Client: The target is chromosome segregation protein ParM: MRMSTVQKDILLLLYEHSGRGNQAVSFSAISMFTLLNQHRARPVPVTDFRRACHKLLAIGLVEKYRDEQSQKVVFRLSAEGKTSASLLYCR

The starting minibinder is: MSEEQEKRIVRRLIEAVIETLEERGPTSEETRTKYRELLIFREDPELFRYLVDYVFNGPKALESVSPELREAIEGLYAFMEEILFDPDQ

Consultant: All structures and binding effects here come from computation, not measurement.

Client: What does R12A do? The binder's R12, in helix 1, only grazes target P43, P45 and V46.

Consultant: It is predicted to improve binding and is carried forward. Alanine just brushes target V46, so the benefit may come from shedding a long, charged side chain that contributes little.

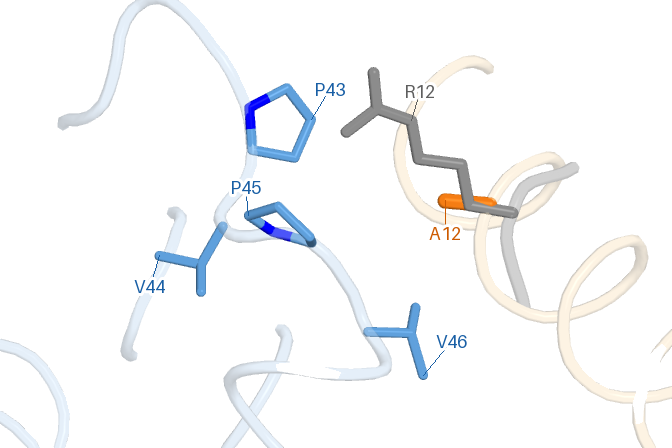
R12A beside target P43, V44, P45 and V46, with the old side chain gray, the new orange and the target blue. Dashes in these pictures mark polar contacts in a single prediction; the text follows the consensus of the predictions, so the two can differ.

Client: And A78D with I83Y, in helix 4? A78 has no stable contact, and I83 skims target R50.

Consultant: This variant is a better predicted binder and becomes the best design so far. D78 forms a salt bridge with target K72, while Y83 lies against R50 and makes a backbone hydrogen bond to it. Acids and aromatic rings both suit basic side chains, so either substitution could be responsible.

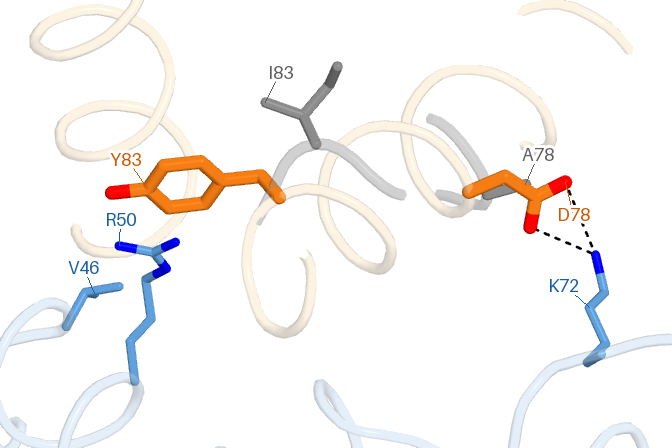
I83Y and A78D with target V46, R50 and K72.

Client: What about L13Y with Y77M? L13 touches target I30 and F33; Y77 touches I30 and hydrogen-bonds to S28.

Consultant: They are expected to reduce affinity sharply. Y13 adds target A29 but may crowd that hydrophobic patch, and M77 keeps I30 but lacks the hydroxyl for S28.

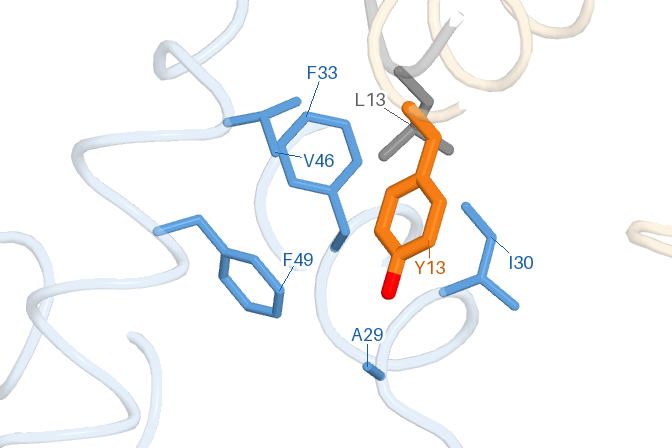
L13Y among target A29, I30 and F33.

Client: And I9G with F85Y? I9 rests on target F33, T34 and N37, and F85 on A29, F49 and F75.

Consultant: The variant is a far poorer predicted binder. G9 hardly reaches target T34, while Y85 trades A29 and F49 for V73 and a backbone hydrogen bond to H54. Glycine probably costs both packing and helix stability, though its effect is not isolated.

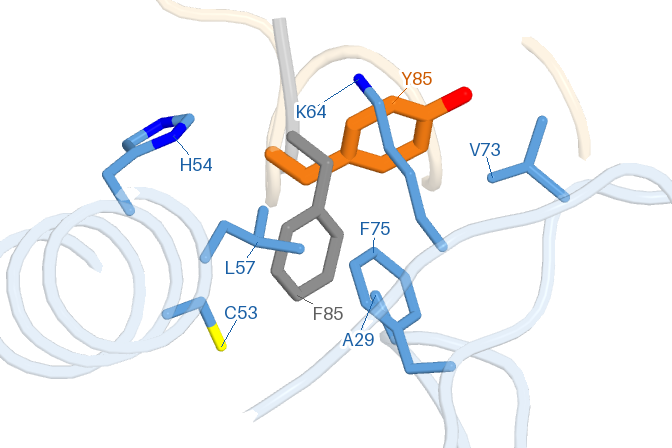
F85Y near target A29, H54, V73 and F75.

Client: How does Q5R fare alone? Q5 hydrogen-bonds to the backbone of target R40.

Consultant: It is predicted to impair binding severely. R5 keeps that bond and leans on target Q38 and R40, but binder L13 loses target I30 and binder Y77 its bond to S28. The longer, positive side chain may nudge the binder out of position.

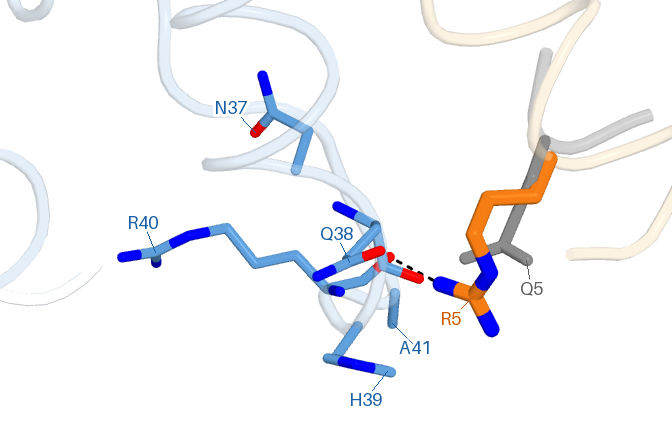
Q5R beside target Q38, H39 and R40.

Client: What of L13K with E81F? L13 contacts target I30 and F33; E81 sits against S28, A29 and I30, hydrogen-bonding to the backbone of the latter two.

Consultant: The pair is predicted to diminish binding greatly. No reliable bound arrangement emerges, so the new contacts are unknown. Plausibly, lysine suits the hydrophobic patch badly and phenylalanine cannot replace the hydrogen bonds.

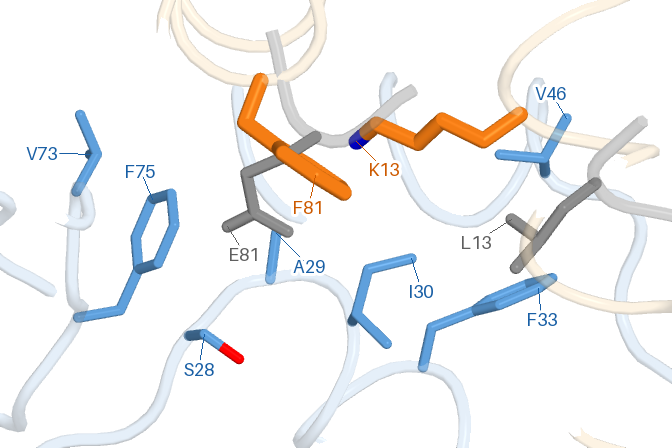
E81F and L13K with target S28, A29, I30 and F33.

Client: And M80I with E81Y? M80 grazes target I30, while E81 holds the A29 and I30 backbone.

Consultant: This is a much poorer predicted binder. I80 remains marginal, and Y81 bonds to the backbone of target A29 and V73 and reaches K72. Binder L13 loses target I30 and binder Y77 its S28 bond, suggesting that the ring displaces its neighbours.

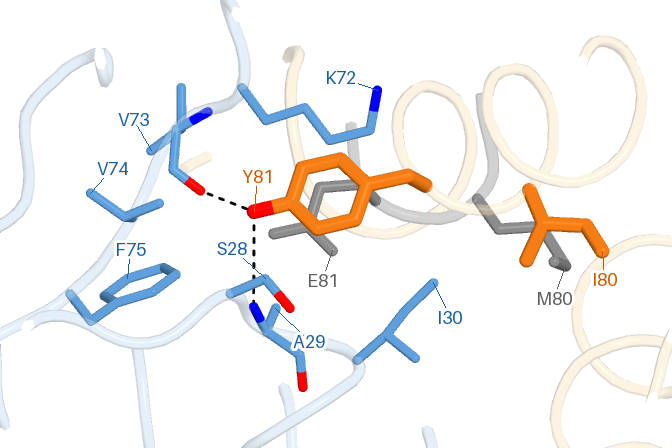
E81Y and M80I near target A29, I30, K72 and V73.

Client: What happens with R8E and D86E? R8 bonds to the backbone of target A41 and touches P43; D86, in a loop, makes a backbone hydrogen bond to target R50.

Consultant: They are expected to reduce affinity. E8 keeps only target P43, and E86 has no lasting contact. Either missing bond might explain it.

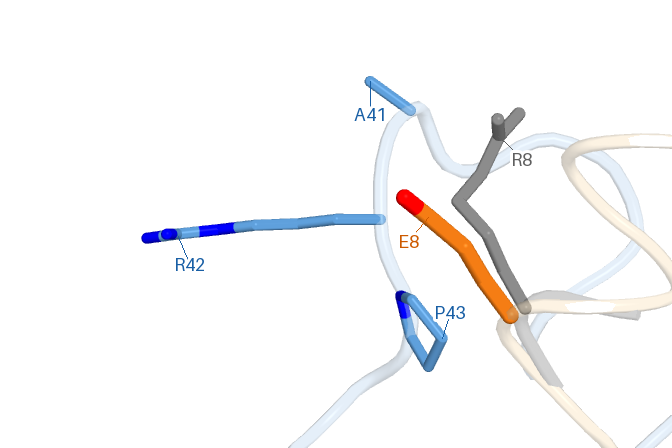
R8E beside target A41, R42 and P43.

Client: And M1W with R8Q? M1 lies against target Q38, and R8 meets A41 and P43.

Consultant: These are predicted to impair binding greatly. W1 spreads over target T34, L35 and Q38, but Q8 lacks the A41 bond and binder Y77 loses its bond to target S28. The extra surface apparently does not compensate.

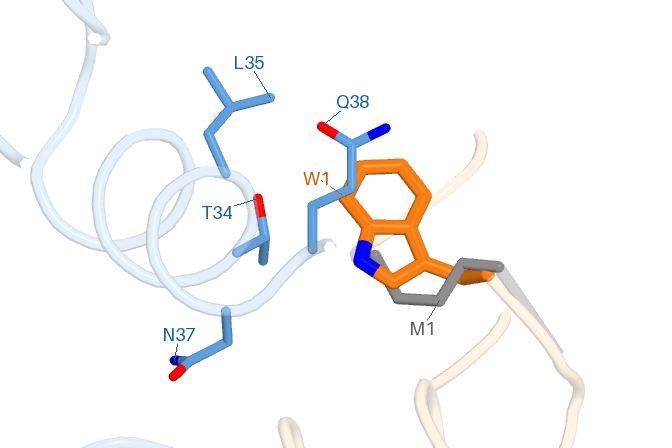
M1W with target T34, L35, N37 and Q38.

Client: How about Q5K with A12E? Q5 bonds to the target's R40 backbone, and A12 now touches P43.

Consultant: The result is a far poorer predicted binder. K5 bonds to the backbone of target N37, Q38 and R40, and E12 lies on F33 and V46. Those gains do not explain the drop, though placing a carboxylate on hydrophobic residues could.

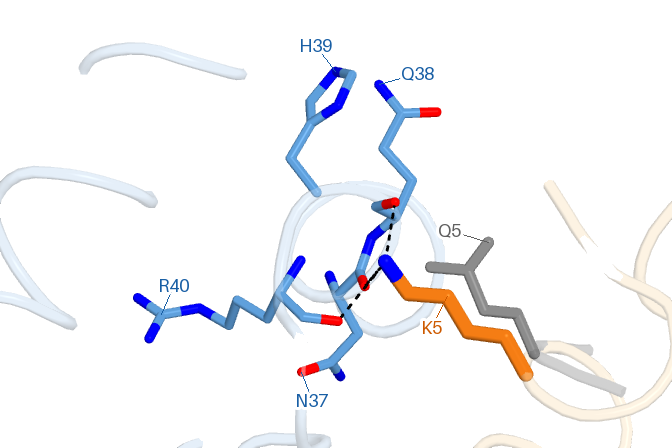
Q5K beside target N37, Q38 and R40.

Client: And I9K with V55I? I9 covers target F33, T34 and N37; V55, in helix 3, skims I30 and T34.

Consultant: They are predicted to diminish binding. K9 retains only target T34, and I55 stays peripheral. Lysine probably makes a worse partner for F33 than the branched, hydrophobic isoleucine.

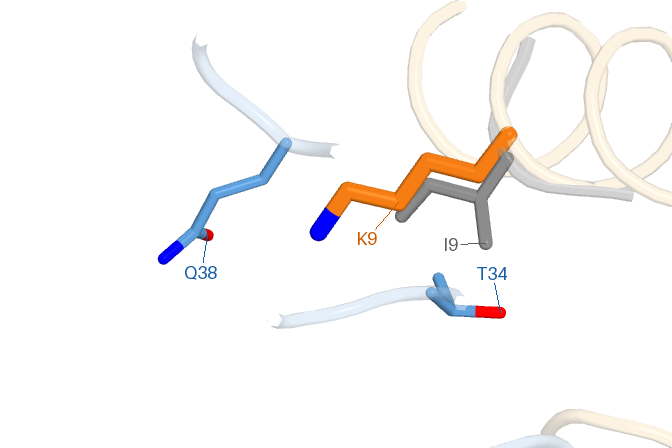
I9K near target T34 and Q38, with the old binder overlaid on the new pose.

Client: What about Y77F with E81H? Y77 hydrogen-bonds to target S28, and E81 to the A29 and I30 backbone.

Consultant: This pair is expected to reduce affinity substantially. Both new rings touch target I30, and H81 reaches V73, but of those hydrogen bonds only the one to A29 survives. Packing seems a weak replacement for polar contacts at the start of this target helix.

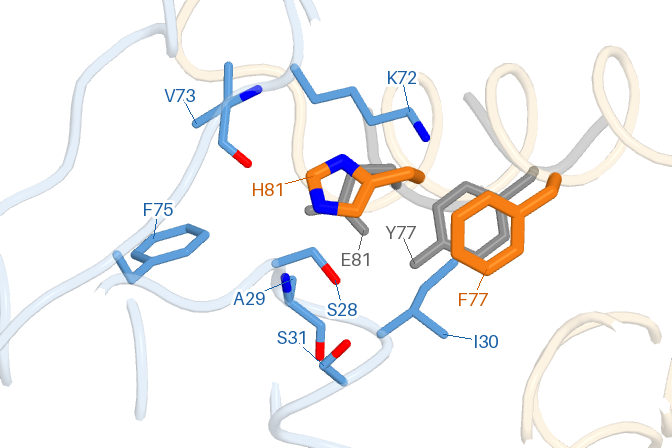
E81H and Y77F with target S28, A29, I30 and V73.

Client: And P45A? The binder's P45, in helix 3, has no persistent target contact.

Consultant: It is predicted to impair binding severely. A45 makes no steady contact either, yet the binder shifts, and its M1 and R8 lose their target contacts. Proline may help set the binder's shape, an indirect effect.

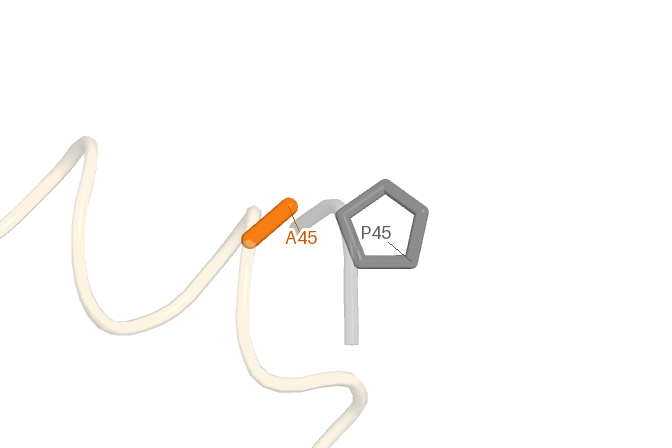
P45A, with the old binder overlaid on the new pose and no target residue close enough to draw.

Client: What do L84Q and F85K do? L84 nestles against target A29, I30, F49 and R50, and F85 against A29, F49 and F75.

Consultant: They give a much poorer predicted binder. Q84 keeps only target A29, while K85 touches V73 and makes a backbone hydrogen bond to K64. Removing both hydrophobic side chains from around F49 is a likely cost.

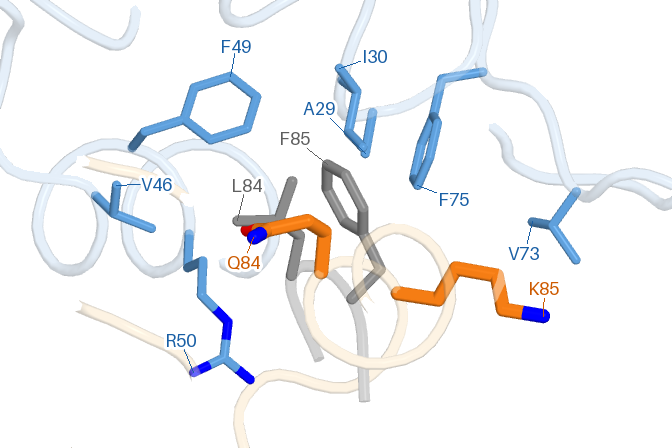
F85K and L84Q among target A29, F49, R50, V73 and F75.

Client: And E81N with F85S? E81 bonds to the target's A29 and I30 backbone, and F85 contacts A29, F49 and F75.

Consultant: Together they are predicted to boost binding, making this the best design so far. N81 keeps both bonds and adds one to the target's V73 backbone, plausibly because an amide both donates and accepts. S85 touches target V73 and F75, with a backbone bond to K64. Binder E82 also gains a salt bridge to target R66. Neither substitution can be credited alone.

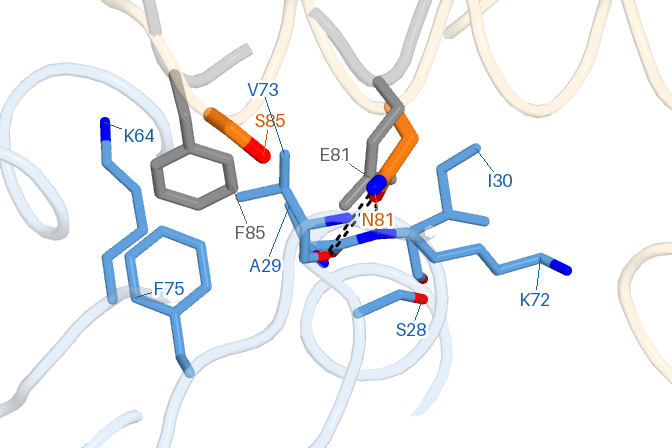
E81N and F85S with target A29, I30, K64, V73 and F75.

Client: How about M1F with A16V? M1 touches target Q38, and A16 touches V46.

Consultant: They are predicted to diminish binding sharply. F1 adds target T34 and V16 stays on V46, while binder L84 loses target R50. These small contact changes hardly explain it, though added bulk may matter.

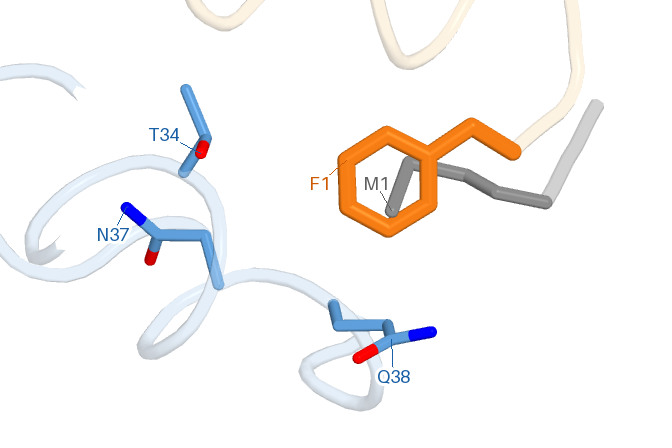
M1F beside target T34, N37 and Q38.

Client: And F56I with Y83E? F56 rests on target T34, and Y83 on R50.

Consultant: This variant is a poorer predicted binder. I56 scarcely reaches target T34, and E83 keeps the backbone bond to R50 but no longer lies against it. Ring packing may matter more here than an opposite charge.

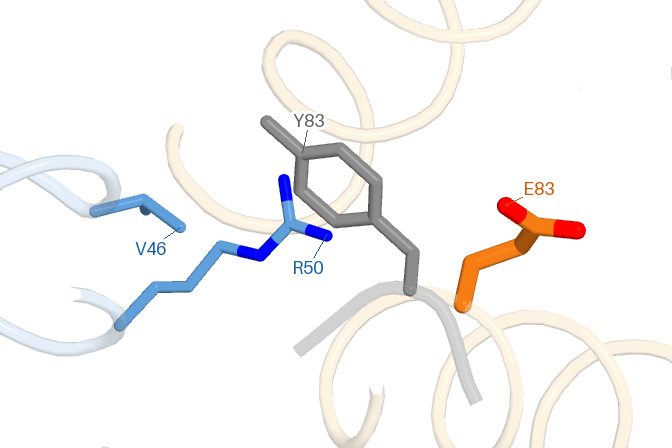
Y83E near target V46 and R50.

Client: What of Y77E with P87G? Y77 bonds to target S28 and touches I30 and K72; P87 touches target H54 and makes a backbone bond to R50.

Consultant: They are expected to reduce affinity. E77 exchanges the S28 bond for a salt bridge with target K72, and G87 only brushes R50 and H54. The lost bonds or a floppier tail may outweigh the new charge pair.

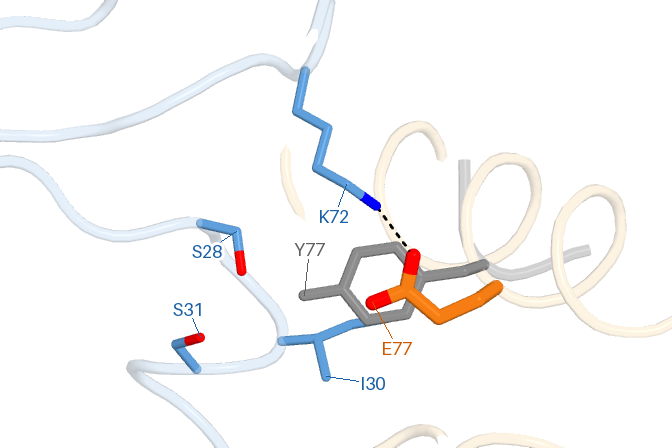
Y77E with target S28, I30, S31 and K72.

Client: And R8M with A16G? R8 now only grazes target A41 and P43, while A16 sits on V46.

Consultant: Predicted binding is about unchanged, so neither is kept. M8 settles on target A41 and P43 while G16 nearly loses V46, and the two effects may cancel.

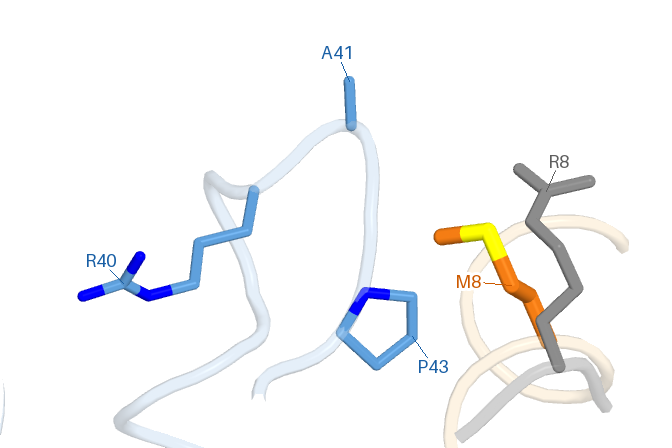
R8M beside target R40, A41 and P43.

Client: Which design is best overall?

Consultant: The one carrying R12A, A78D, I83Y, E81N and F85S, a far better predicted binder than the start, with a confidently modelled interface: MSEEQEKRIVRALIEAVIETLEERGPTSEETRTKYRELLIFREDPELFRYLVDYVFNGPKALESVSPELREAIEGLYDFMNEYLSDPDQ

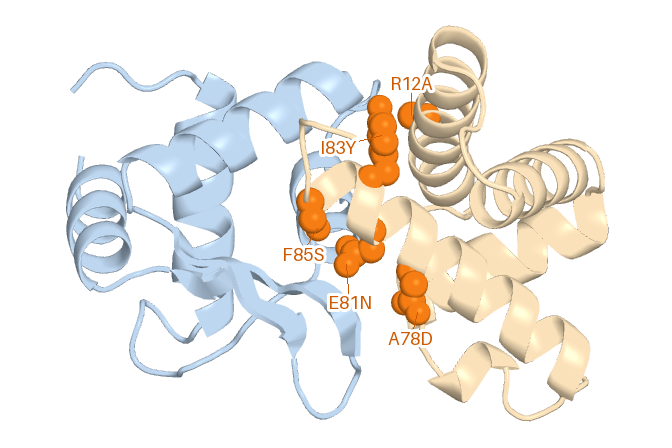
The final complex, with the target pale blue, the binder pale orange and side chains that differ from the start as orange spheres.

Client: What does this target want from a binder?

Consultant: The predictions favor hydrophobic side chains at binder positions 9, 13, 56 and 84, covering target I30, F33, T34 and F49, with small alanines at 12 and 16 facing target P43 and V46. In helix 4, they favor tyrosines at 77 and 83 for target S28 and R50, and a compact amide at 81 for the target backbone, paired with serine at 85. Acids at 78 and 82 can pair with target K72 and R66.

They disfavor rings at binder position 81, larger residues at 1, positive charge at 5, charges on the hydrophobic patch, and replacing the binder's P45 with alanine. Most substitutions come in pairs, so most of these single-position preferences remain inferences.